# Antibody variants against an Acinetobacter DUF1311 protein

Target, a DUF1311 domain-containing protein from Acinetobacter: MEFEKILISKFGLGLLMIVMSNLSYAELVQKLSQTQYDQRLQQYTVQINETKKVLDDPSAKSDAATQKHAFCTRLKVYQQIADMSQANIKLGGANIMLMAANSFLERQKQSFTDSGMTEQVFCAASKVEH

Starting antibody Fv, with heavy (H:) and light (L:) chains each numbered sequentially: VH: QVQLVQSGAEVKKPGSSVKVSCKASGGNFLYYFISWVRQAPGQGLEYLGEVFPLFDDTNYNKKFKGRVTITADKSTSTAYMELSSLRSEDTAVYYCARLAKGDDDSEDSEDYWGQGTMVTVSS VL: DVVMTQSPLSLPVTLGQPASISCRSSQSVLDSNGINNLNWFQQRPGQSPRRLIYKASNRDSGVPDRFSGSGSGTDFTLKISRVEAEDVGVYYCMQMNINGITFGQGTKLEIK

Folding the sequences together gives this model.
């Protein structure tokens, strides 16, 4: 189990050292101010944009492992946007961001299903590579 | 108030490409899908695809596989649709639209359509 | 891929009489929240489309109450209780889902 890593990485920040034997859904889902939500969304948007250099540039010369890592990162960030937006659904922009993130995620889920693959299997191999 | 203003009519030869612009004003360009819909003379409405400008996330009608490219320019609040390898069947009015999504109970959530851009493909 | 099929494709109507247009989806249009994301549009000659009905049954702002929408899942109906001369045009159903948008073929309403 990786929660010491989760706590440290989320906090390089120390704030999540309050976690426990079992995380409740409420403890993983933060209520944010409008300013905090906008800042977090901007950070996620930067991360998505970084994956474009590997995945969306036809002149890119990345190997398959790098492309897989970038794609799995993109999926993770879209999921984070969806989770953050759902938890903060009353904030300005959150409903639209949730819909936009889910639009992407559901299209990718359908693509995995069509190929006989799951995200879990595809992206677990990404995590194992060194 | 949201307005969508499209570029002017175009006449193109088969095999060429066309790029239609859609400038948005009066709204938050980054946070709404811009959809592209065409209508051939005397025919129905046909969806081409859409873009979400904040993420540059696109979705395309598979019928146009590889011929349609939709982009957004944040600095000018302008969406673009490019259709390549033009055929006479691509002669149509091309619309951009902001179609309400995810606003399930608001009566004031409106759709906005551009004025349309006639693209004629002929020898 | 969702296919939207309208019936009839041509609808001549006497002024003051009711009109009914059917729209059938090849897949349910219900989303995960139980909402039918099915819209009806009117296109008058020479104009851009105008939304009349959203989410199967909600009239858009400024749409006369003689227009009503009904249905769920795969089968939907647009009704005009008393057709007026200004109602001439083509009517489209449209579904929206995460994968995109699909229009029906259109129903041309004419005064006979």
């Amino acid at each position: 189990m990786e929660f010491e890593k989760i706590l440290i990485s989320k906090f390089g920040l120390g704030l999540l050292m309050i976690v426990m034997s079992n995380l409740s859904y409420a403890e993983l889902v933060q209520k944010l101010s409008q300013t905090q939500y906008d800042q977090r969304l901007q950070q996620y948007t930067v991360q998505i944009n970084e994956t474009k250099k590997v995945l969306d540039d036809p002149s890119a010369k990345s190997d398959a492992a790098t492309q897989k890592h970038a794609f799995c990162t993109r999926l993770k960030v879209y999921q984070q946007i969806a989770d953050m937006s759902q938890a903060n659904i009353k904030l300005g922009g959150a409903n639209i961001m949730l819909m936009a993130a889910n639009s992407f995620l559901e299209r990718q889920k359908q693509s995995f299903t069509d190929s006989g693959m799951t995200e879990q299997v595809f992206c677990a191999a990404s995590k194992v590579e060194h | 108030q949201v307005q969508l203003v499209q570029s002017g009519a175009e006449v193109k030869k088969p095999g060429s490409s066309v790029k239609v612009s859609c400038k948005a004003s009066g709204g938050n360009f980054l946070y709404y899908f811009i959809s592209w819909v065409r209508q051939a003379p005397g025919q129905g409405l046909e969806y081409l695809g859409e873009v979400f400008p904040l993420f540059d996330d696109t979705n395309y009608n598979k019928k146009f596989k590889g011929r349609v490219t939709i982009t957004a320019d944040k600095s000018t609040s302008t969406a673009y649709m490019e259709l390549s390898s033009l055929r006479s069947e691509d002669t149509a009015v091309y619309y951009c639209a902001r179609l309400a999504k995810g606003d399930d109970d608001s009566e004031d959530s409106e759709d906005y359509w551009g004025q349309g851009t006639m693209v004629t493909v002929s020898s | 891929d969702v296919v939207m099929t309208q019936s009839p494709l041509s609808l001549p109507v006497t002024l003051g009489q009711p009109a009914s247009i059917s729209c059938r989806s090849s897949q349910s249009v219900l989303d995960s929240n139980g909402i039918n994301n099915l819209n009806w549009f009117q296109q008058r000659p020479g104009q851009s489309p105008r939304r009349l009905i959203y989410k199967a049954s909600n009239r858009d702002s400024g749409v006369p109450d003689r227009f009503s929408g009904s249905g769920s899942g795969t089968d939907f109906t647009l009704k005009i209780s008393r057709v007026e001369a200004e109602d001439v045009g083509v009517y489209y159903c449209m579904q929206m889902n995460i994968n995109g948008i699909t229009f029906g073929q259109g129903t041309k309403l004419e005064i006979k």

All structures and changes in binding described here are computed predictions, with no measurement to confirm them.

## 1. H:Asp57→Glu

What happens when this acidic side chain in CDR-H2 grows by one carbon?

Result: The edit is predicted to impair binding. H:Asp57 lies against the target's Phe104 and forms a salt bridge with Arg107 (target residues carry no prefix). Glutamate keeps both contacts and hydrogen-bonds to Tyr78, while H:Asn59 gains a hydrogen bond to Arg107. These gains do not explain the decline. The starting design remains the running best.

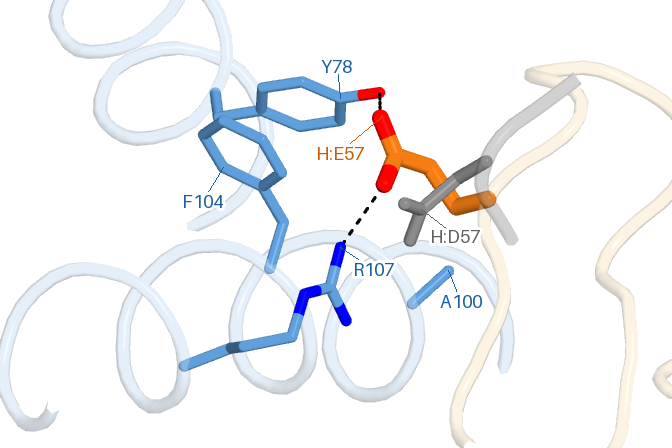
H:Asp57→Glu, with the old side chain in gray, the new one in orange, and the target's Tyr78, Ala100, Phe104 and Arg107 in blue. Only one of the repeated predictions is pictured each time, with dashes for its possible hydrogen bonds; a bond that most other predictions lack is treated as absent in the text.

## 2. H:Asp57→Gly

What if the same position has no side chain at all?

Result: This variant is far inferior by the score and is set aside. Glycine cannot supply the aspartate's salt bridge to Arg107 or its side-chain contact with Phe104, and it may loosen the loop. That explanation is an inference, because the complex cannot be modelled reliably.

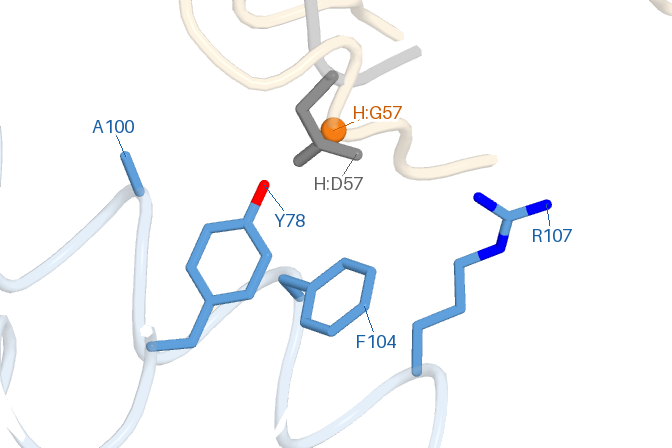
H:Asp57→Gly beside the target's Tyr78, Ala100, Phe104 and Arg107.

## 3. H:Phe52→Leu

How does leucine compare with an aromatic ring at this CDR-H2 position?

Result: The variant is predicted to bind much more weakly, so phenylalanine stays. Its ring covers a hydrophobic patch of Ile96, Met97 and Ala100. The leucine variant yields no trustworthy bound structure, but a smaller, branched side chain probably fills this space less well.

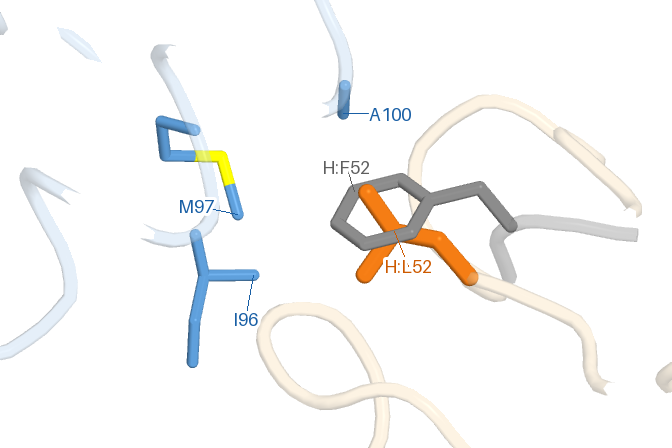
H:Phe52→Leu with the target's Ile96, Met97 and Ala100.

## 4. L:Ile98→Tyr

What follows when a polar aromatic residue replaces isoleucine in CDR-L3?

Result: Binding is predicted to improve, and the variant becomes the running best. Isoleucine touches Ser103 and Glu106. Tyrosine keeps those contacts, reaches Asn102 and forms a hydrogen bond from its backbone to Ser103. The loop plausibly sits better against this polar stretch of helix.

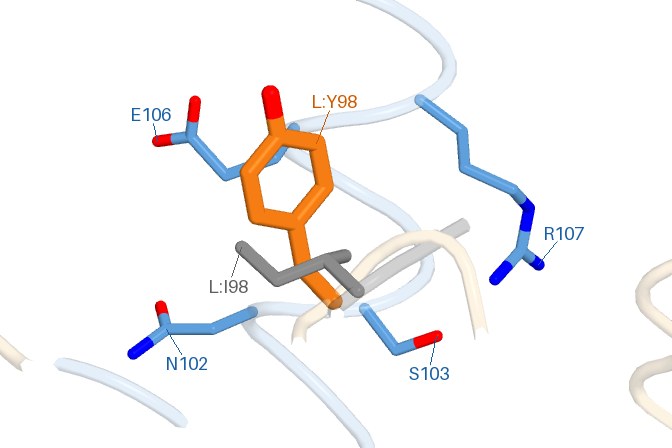
L:Ile98→Tyr near the target's Asn102, Ser103, Glu106 and Arg107.

## 5. H:Asp103→His

Does exchanging an acid for histidine in CDR-H3 make a difference?

Result: Predicted binding is about the same, and the edit is not kept. Both side chains only graze Asn95, which suggests that little depends on the charge here.

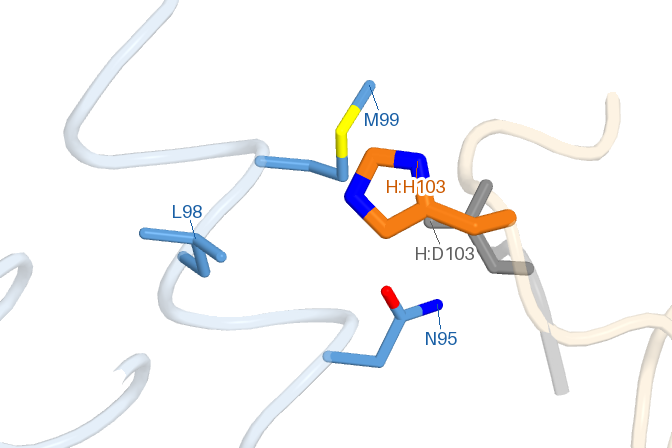
H:Asp103→His with the target's Asn95, Leu98 and Met99.

## 6. H:Asp57→Gln

How does a longer, neutral amide fare in place of this CDR-H2 aspartate?

Result: The variant is superior by the score, and H:Gln57 joins L:Tyr98 in the running best. The Arg107 salt bridge and Phe104 contact are lost. Instead, glutamine rests against Tyr78 and hydrogen-bonds to both that residue and the backbone of Ala100. An amide can donate a hydrogen bond to a backbone carbonyl, which may explain its advantage over both acids and glycine.

Elsewhere, the backbone of H:Phe55 gains a hydrogen bond to Lys52, while H:Lys74 brings a potentially repulsive positive charge near that same target lysine.

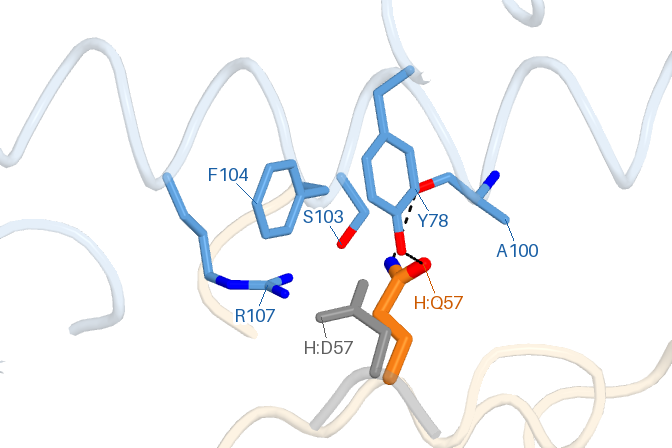
H:Asp57→Gln among the target's Tyr78, Ala100, Ser103, Phe104 and Arg107.

## 7. H:Gln57→Glu

What if this side chain keeps its shape but takes a negative charge?

Result: Weaker binding is predicted, so glutamine is retained. Glutamate preserves the Tyr78 contacts, touches Phe104 and forms salt bridges with Arg74 and Arg107, but loses the bond to the Ala100 backbone. H:Asn59 also loses contact with Arg107, while H:Phe33 reaches Met99 and H:Lys101 reaches Ile96. The salt bridges may not repay the lost hydrogen bond and the cost of stripping water from a charge.

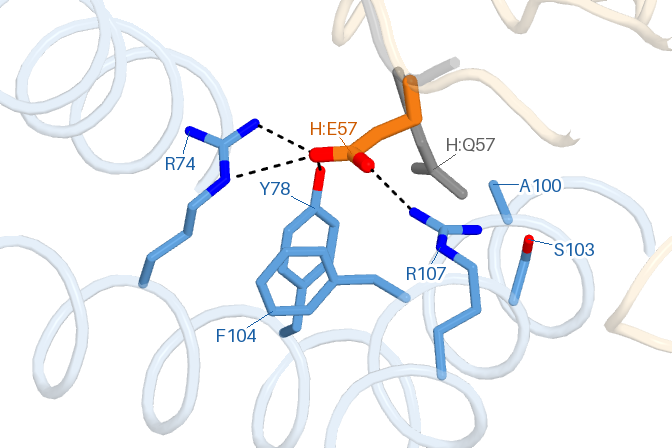
H:Gln57→Glu with the target's Arg74, Tyr78, Ala100, Phe104 and Arg107.

## 8. H:Leu54→Asn

What is the effect of making this hydrophobic CDR-H2 residue polar?

Result: The variant is roughly level by the score, and leucine stays. Leucine touches Thr45 and Met97, whereas asparagine touches only Met97. This position's contact with Thr45 therefore seems to contribute little.

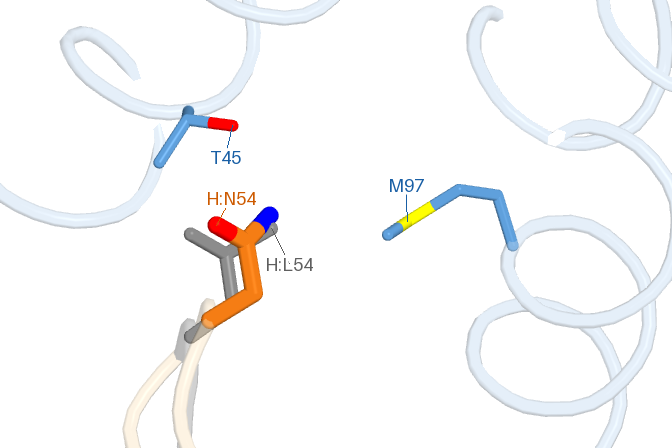
H:Leu54→Asn beside the target's Thr45 and Met97.

## 9. L:Asn99→Leu

What does the opposite exchange, polar to hydrophobic, do in CDR-L3?

Result: This variant is predicted to bind more tightly and becomes the running best. Asparagine makes only marginal contact with Arg107, while leucine settles against both Glu106 and Arg107. Charged side chains have nonpolar stems, and leucine probably benefits from covering them.

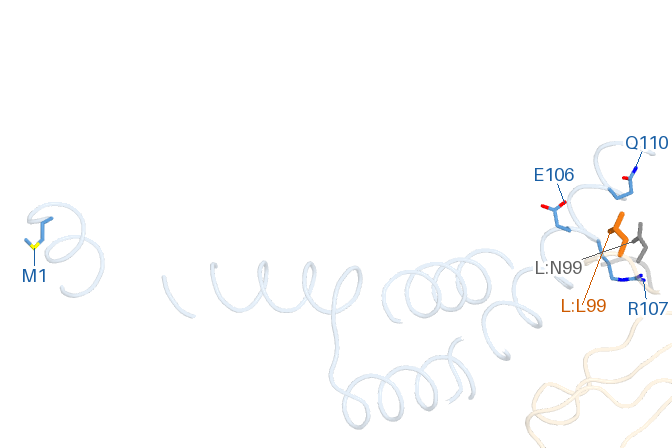
L:Asn99→Leu near the target's Glu106, Arg107 and Gln110.

## 10. L:Tyr98→Arg

How does a long, positively charged side chain compare with this CDR-L3 tyrosine?

Result: Arginine is inferior by the score and is not carried forward. In the running best, tyrosine now also touches Met99 and hydrogen-bonds to Asn102. Arginine loses these two interactions but still lies along Asn102, Ser103 and Glu106, with the backbone bond to Ser103 intact. It forms no salt bridge with Glu106, so its charge and flexibility may bring a cost with little return.

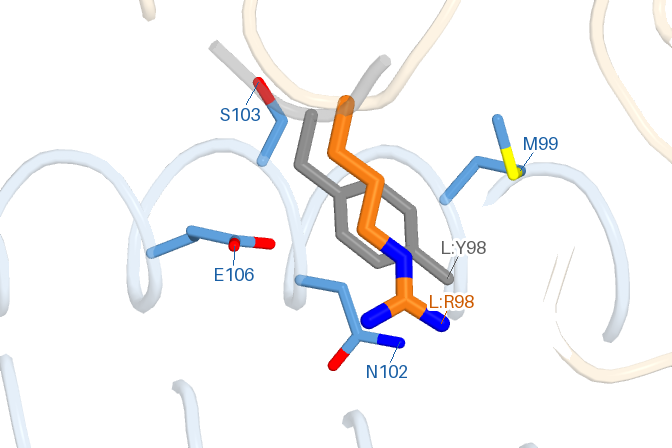
L:Tyr98→Arg with the target's Met99, Asn102, Ser103 and Glu106.

## 11. H:Lys101→Arg

Does it matter which basic residue occupies this CDR-H3 position?

Result: No clear change in binding is predicted, so lysine remains. Arginine keeps the contact with Met99 and adds one with Ile96. Either long side chain appears adequate against this hydrophobic surface.

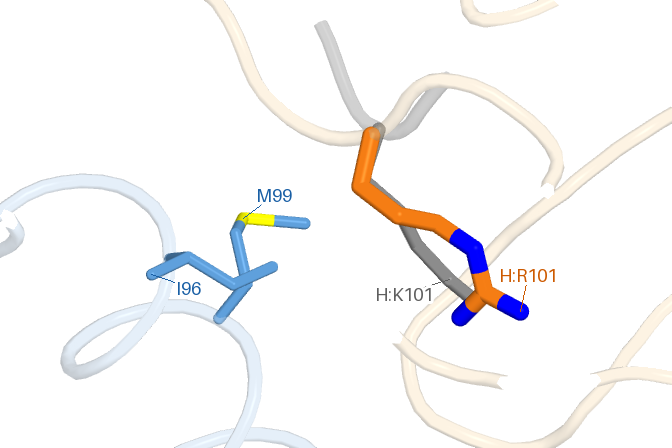
H:Lys101→Arg beside the target's Ile96 and Met99.

## 12. H:Tyr31→Phe

What happens when this CDR-H1 ring loses its hydroxyl group?

Result: The two designs are comparable by the score, and tyrosine is kept. Both rings lean on Met97, suggesting that the contact does not need the hydroxyl.

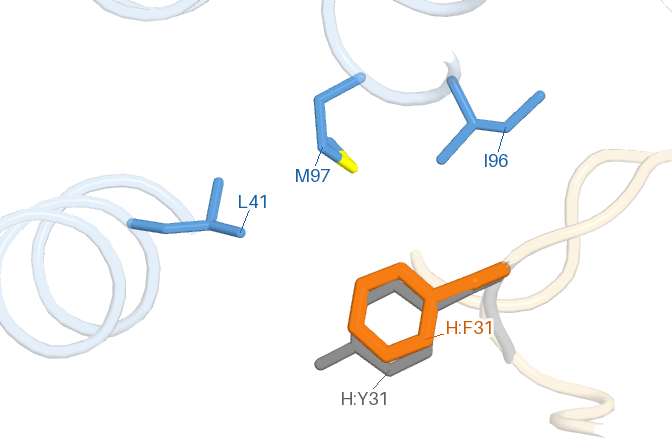
H:Tyr31→Phe with the target's Leu41, Ile96 and Met97.

## 13. L:Tyr98→Leu

What if a smaller, aliphatic residue replaces the CDR-L3 tyrosine?

Result: The variant is predicted to bind about as well, leaving the running best unchanged. Leucine meets the same target residues and keeps the backbone bond to Ser103. The hydrogen bond to Asn102 disappears, and H:Asp56 gains packing against Lys52. An aromatic ring seems unnecessary here.

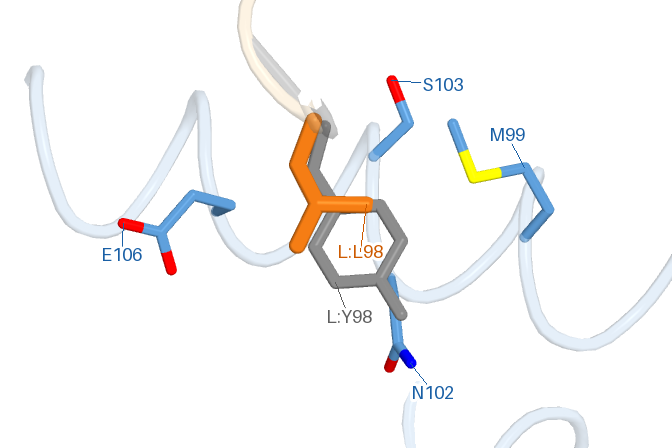
L:Tyr98→Leu near the target's Met99, Asn102, Ser103 and Glu106.

## 14. L:Tyr98→Asn

How does a small amide perform at the same position?

Result: Predicted binding hardly moves, and tyrosine again stays. Asparagine loses the Met99 contact and the hydrogen bond to Asn102, keeps the other contacts, and adds a hydrogen bond to Glu106. Arginine suffers the same losses yet fares worse, so either this new bond compensates or arginine carries a penalty of its own.

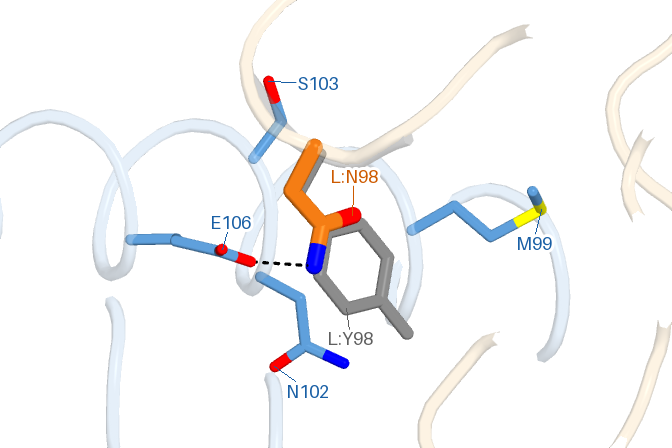
L:Tyr98→Asn beside the target's Met99, Asn102, Ser103 and Glu106.

## 15. H:Asp103→Leu

What comes of replacing this CDR-H3 acid with a hydrophobic residue?

Result: The edit is essentially neutral by the score and is not adopted. In the running best, aspartate now touches Asn95 and hydrogen-bonds to it. Leucine contacts Ile96 instead, while H:Asp104 takes over the bond to Asn95. H:Gly102 also gains a backbone-to-backbone hydrogen bond with Ile96, and H:Phe33 reaches Met99. The loop appears to trade one set of contacts for another of similar value.

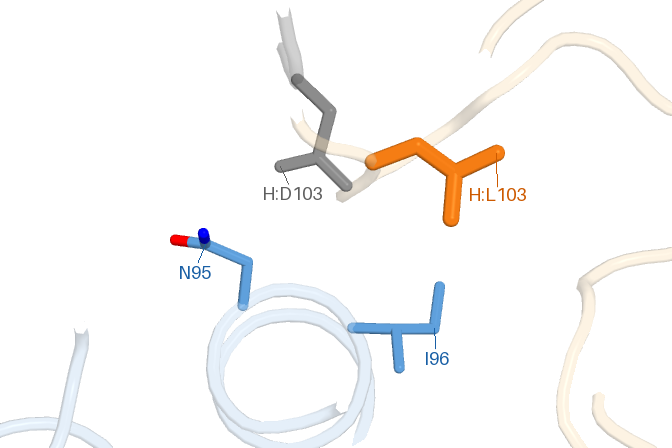
H:Asp103→Leu with the target's Asn95 and Ile96.

## The best design and what the target favors

The best design overall carries H:Asp57→Gln, L:Ile98→Tyr and L:Asn99→Leu. It is predicted to bind far more tightly than the starting design, and its interface is modelled with confidence.

Final sequence: VH: QVQLVQSGAEVKKPGSSVKVSCKASGGNFLYYFISWVRQAPGQGLEYLGEVFPLFDQTNYNKKFKGRVTITADKSTSTAYMELSSLRSEDTAVYYCARLAKGDDDSEDSEDYWGQGTMVTVSS VL: DVVMTQSPLSLPVTLGQPASISCRSSQSVLDSNGINNLNWFQQRPGQSPRRLIYKASNRDSGVPDRFSGSGSGTDFTLKISRVEAEDVGVYYCMQMNYLGITFGQGTKLEIK

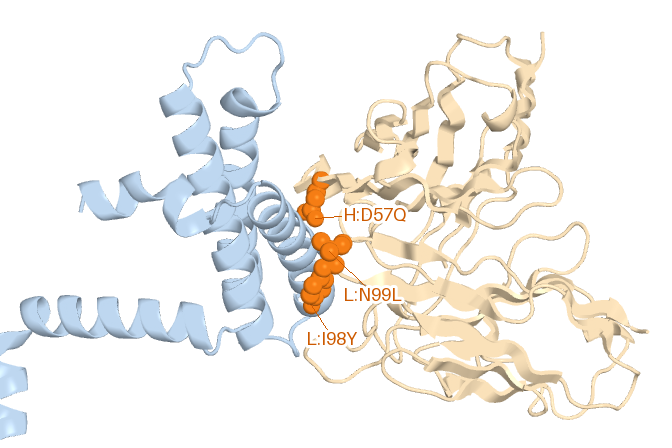
The final complex, with the target in pale blue, the binder in pale orange and the side chains that differ from the start as orange spheres.

The predictions favor a hydrophobic CDR-H2 surface against the target's helices. H:Phe52 covers Ile96, Met97 and Ala100, and its ring is strongly preferred to leucine. H:Phe55 spans Thr45, Ile48, Tyr78, Ile81 and Met97, H:Asp56 pairs with Lys52, and H:Phe33 in CDR-H1 adds packing, although no variant tests these three.

At H:57, the preferred residue is neutral glutamine, which hydrogen-bonds to Tyr78 and the Ala100 backbone. In CDR-L3, leucine at L:99 suits the surface formed by Glu106 and Arg107. L:98 favors an uncharged residue that reaches Asn102 and allows the backbone bond to Ser103, as tyrosine, leucine and asparagine all do. H:31, H:54, H:101 and H:103 tolerate the edits tried, without clear gain.

The predictions argue against leucine at H:52, glycine or an acid at H:57, and isoleucine or arginine at L:98. At H:57 and L:98, they favor a well-fitting neutral side chain over a charged one, even with an opposite charge nearby on the target.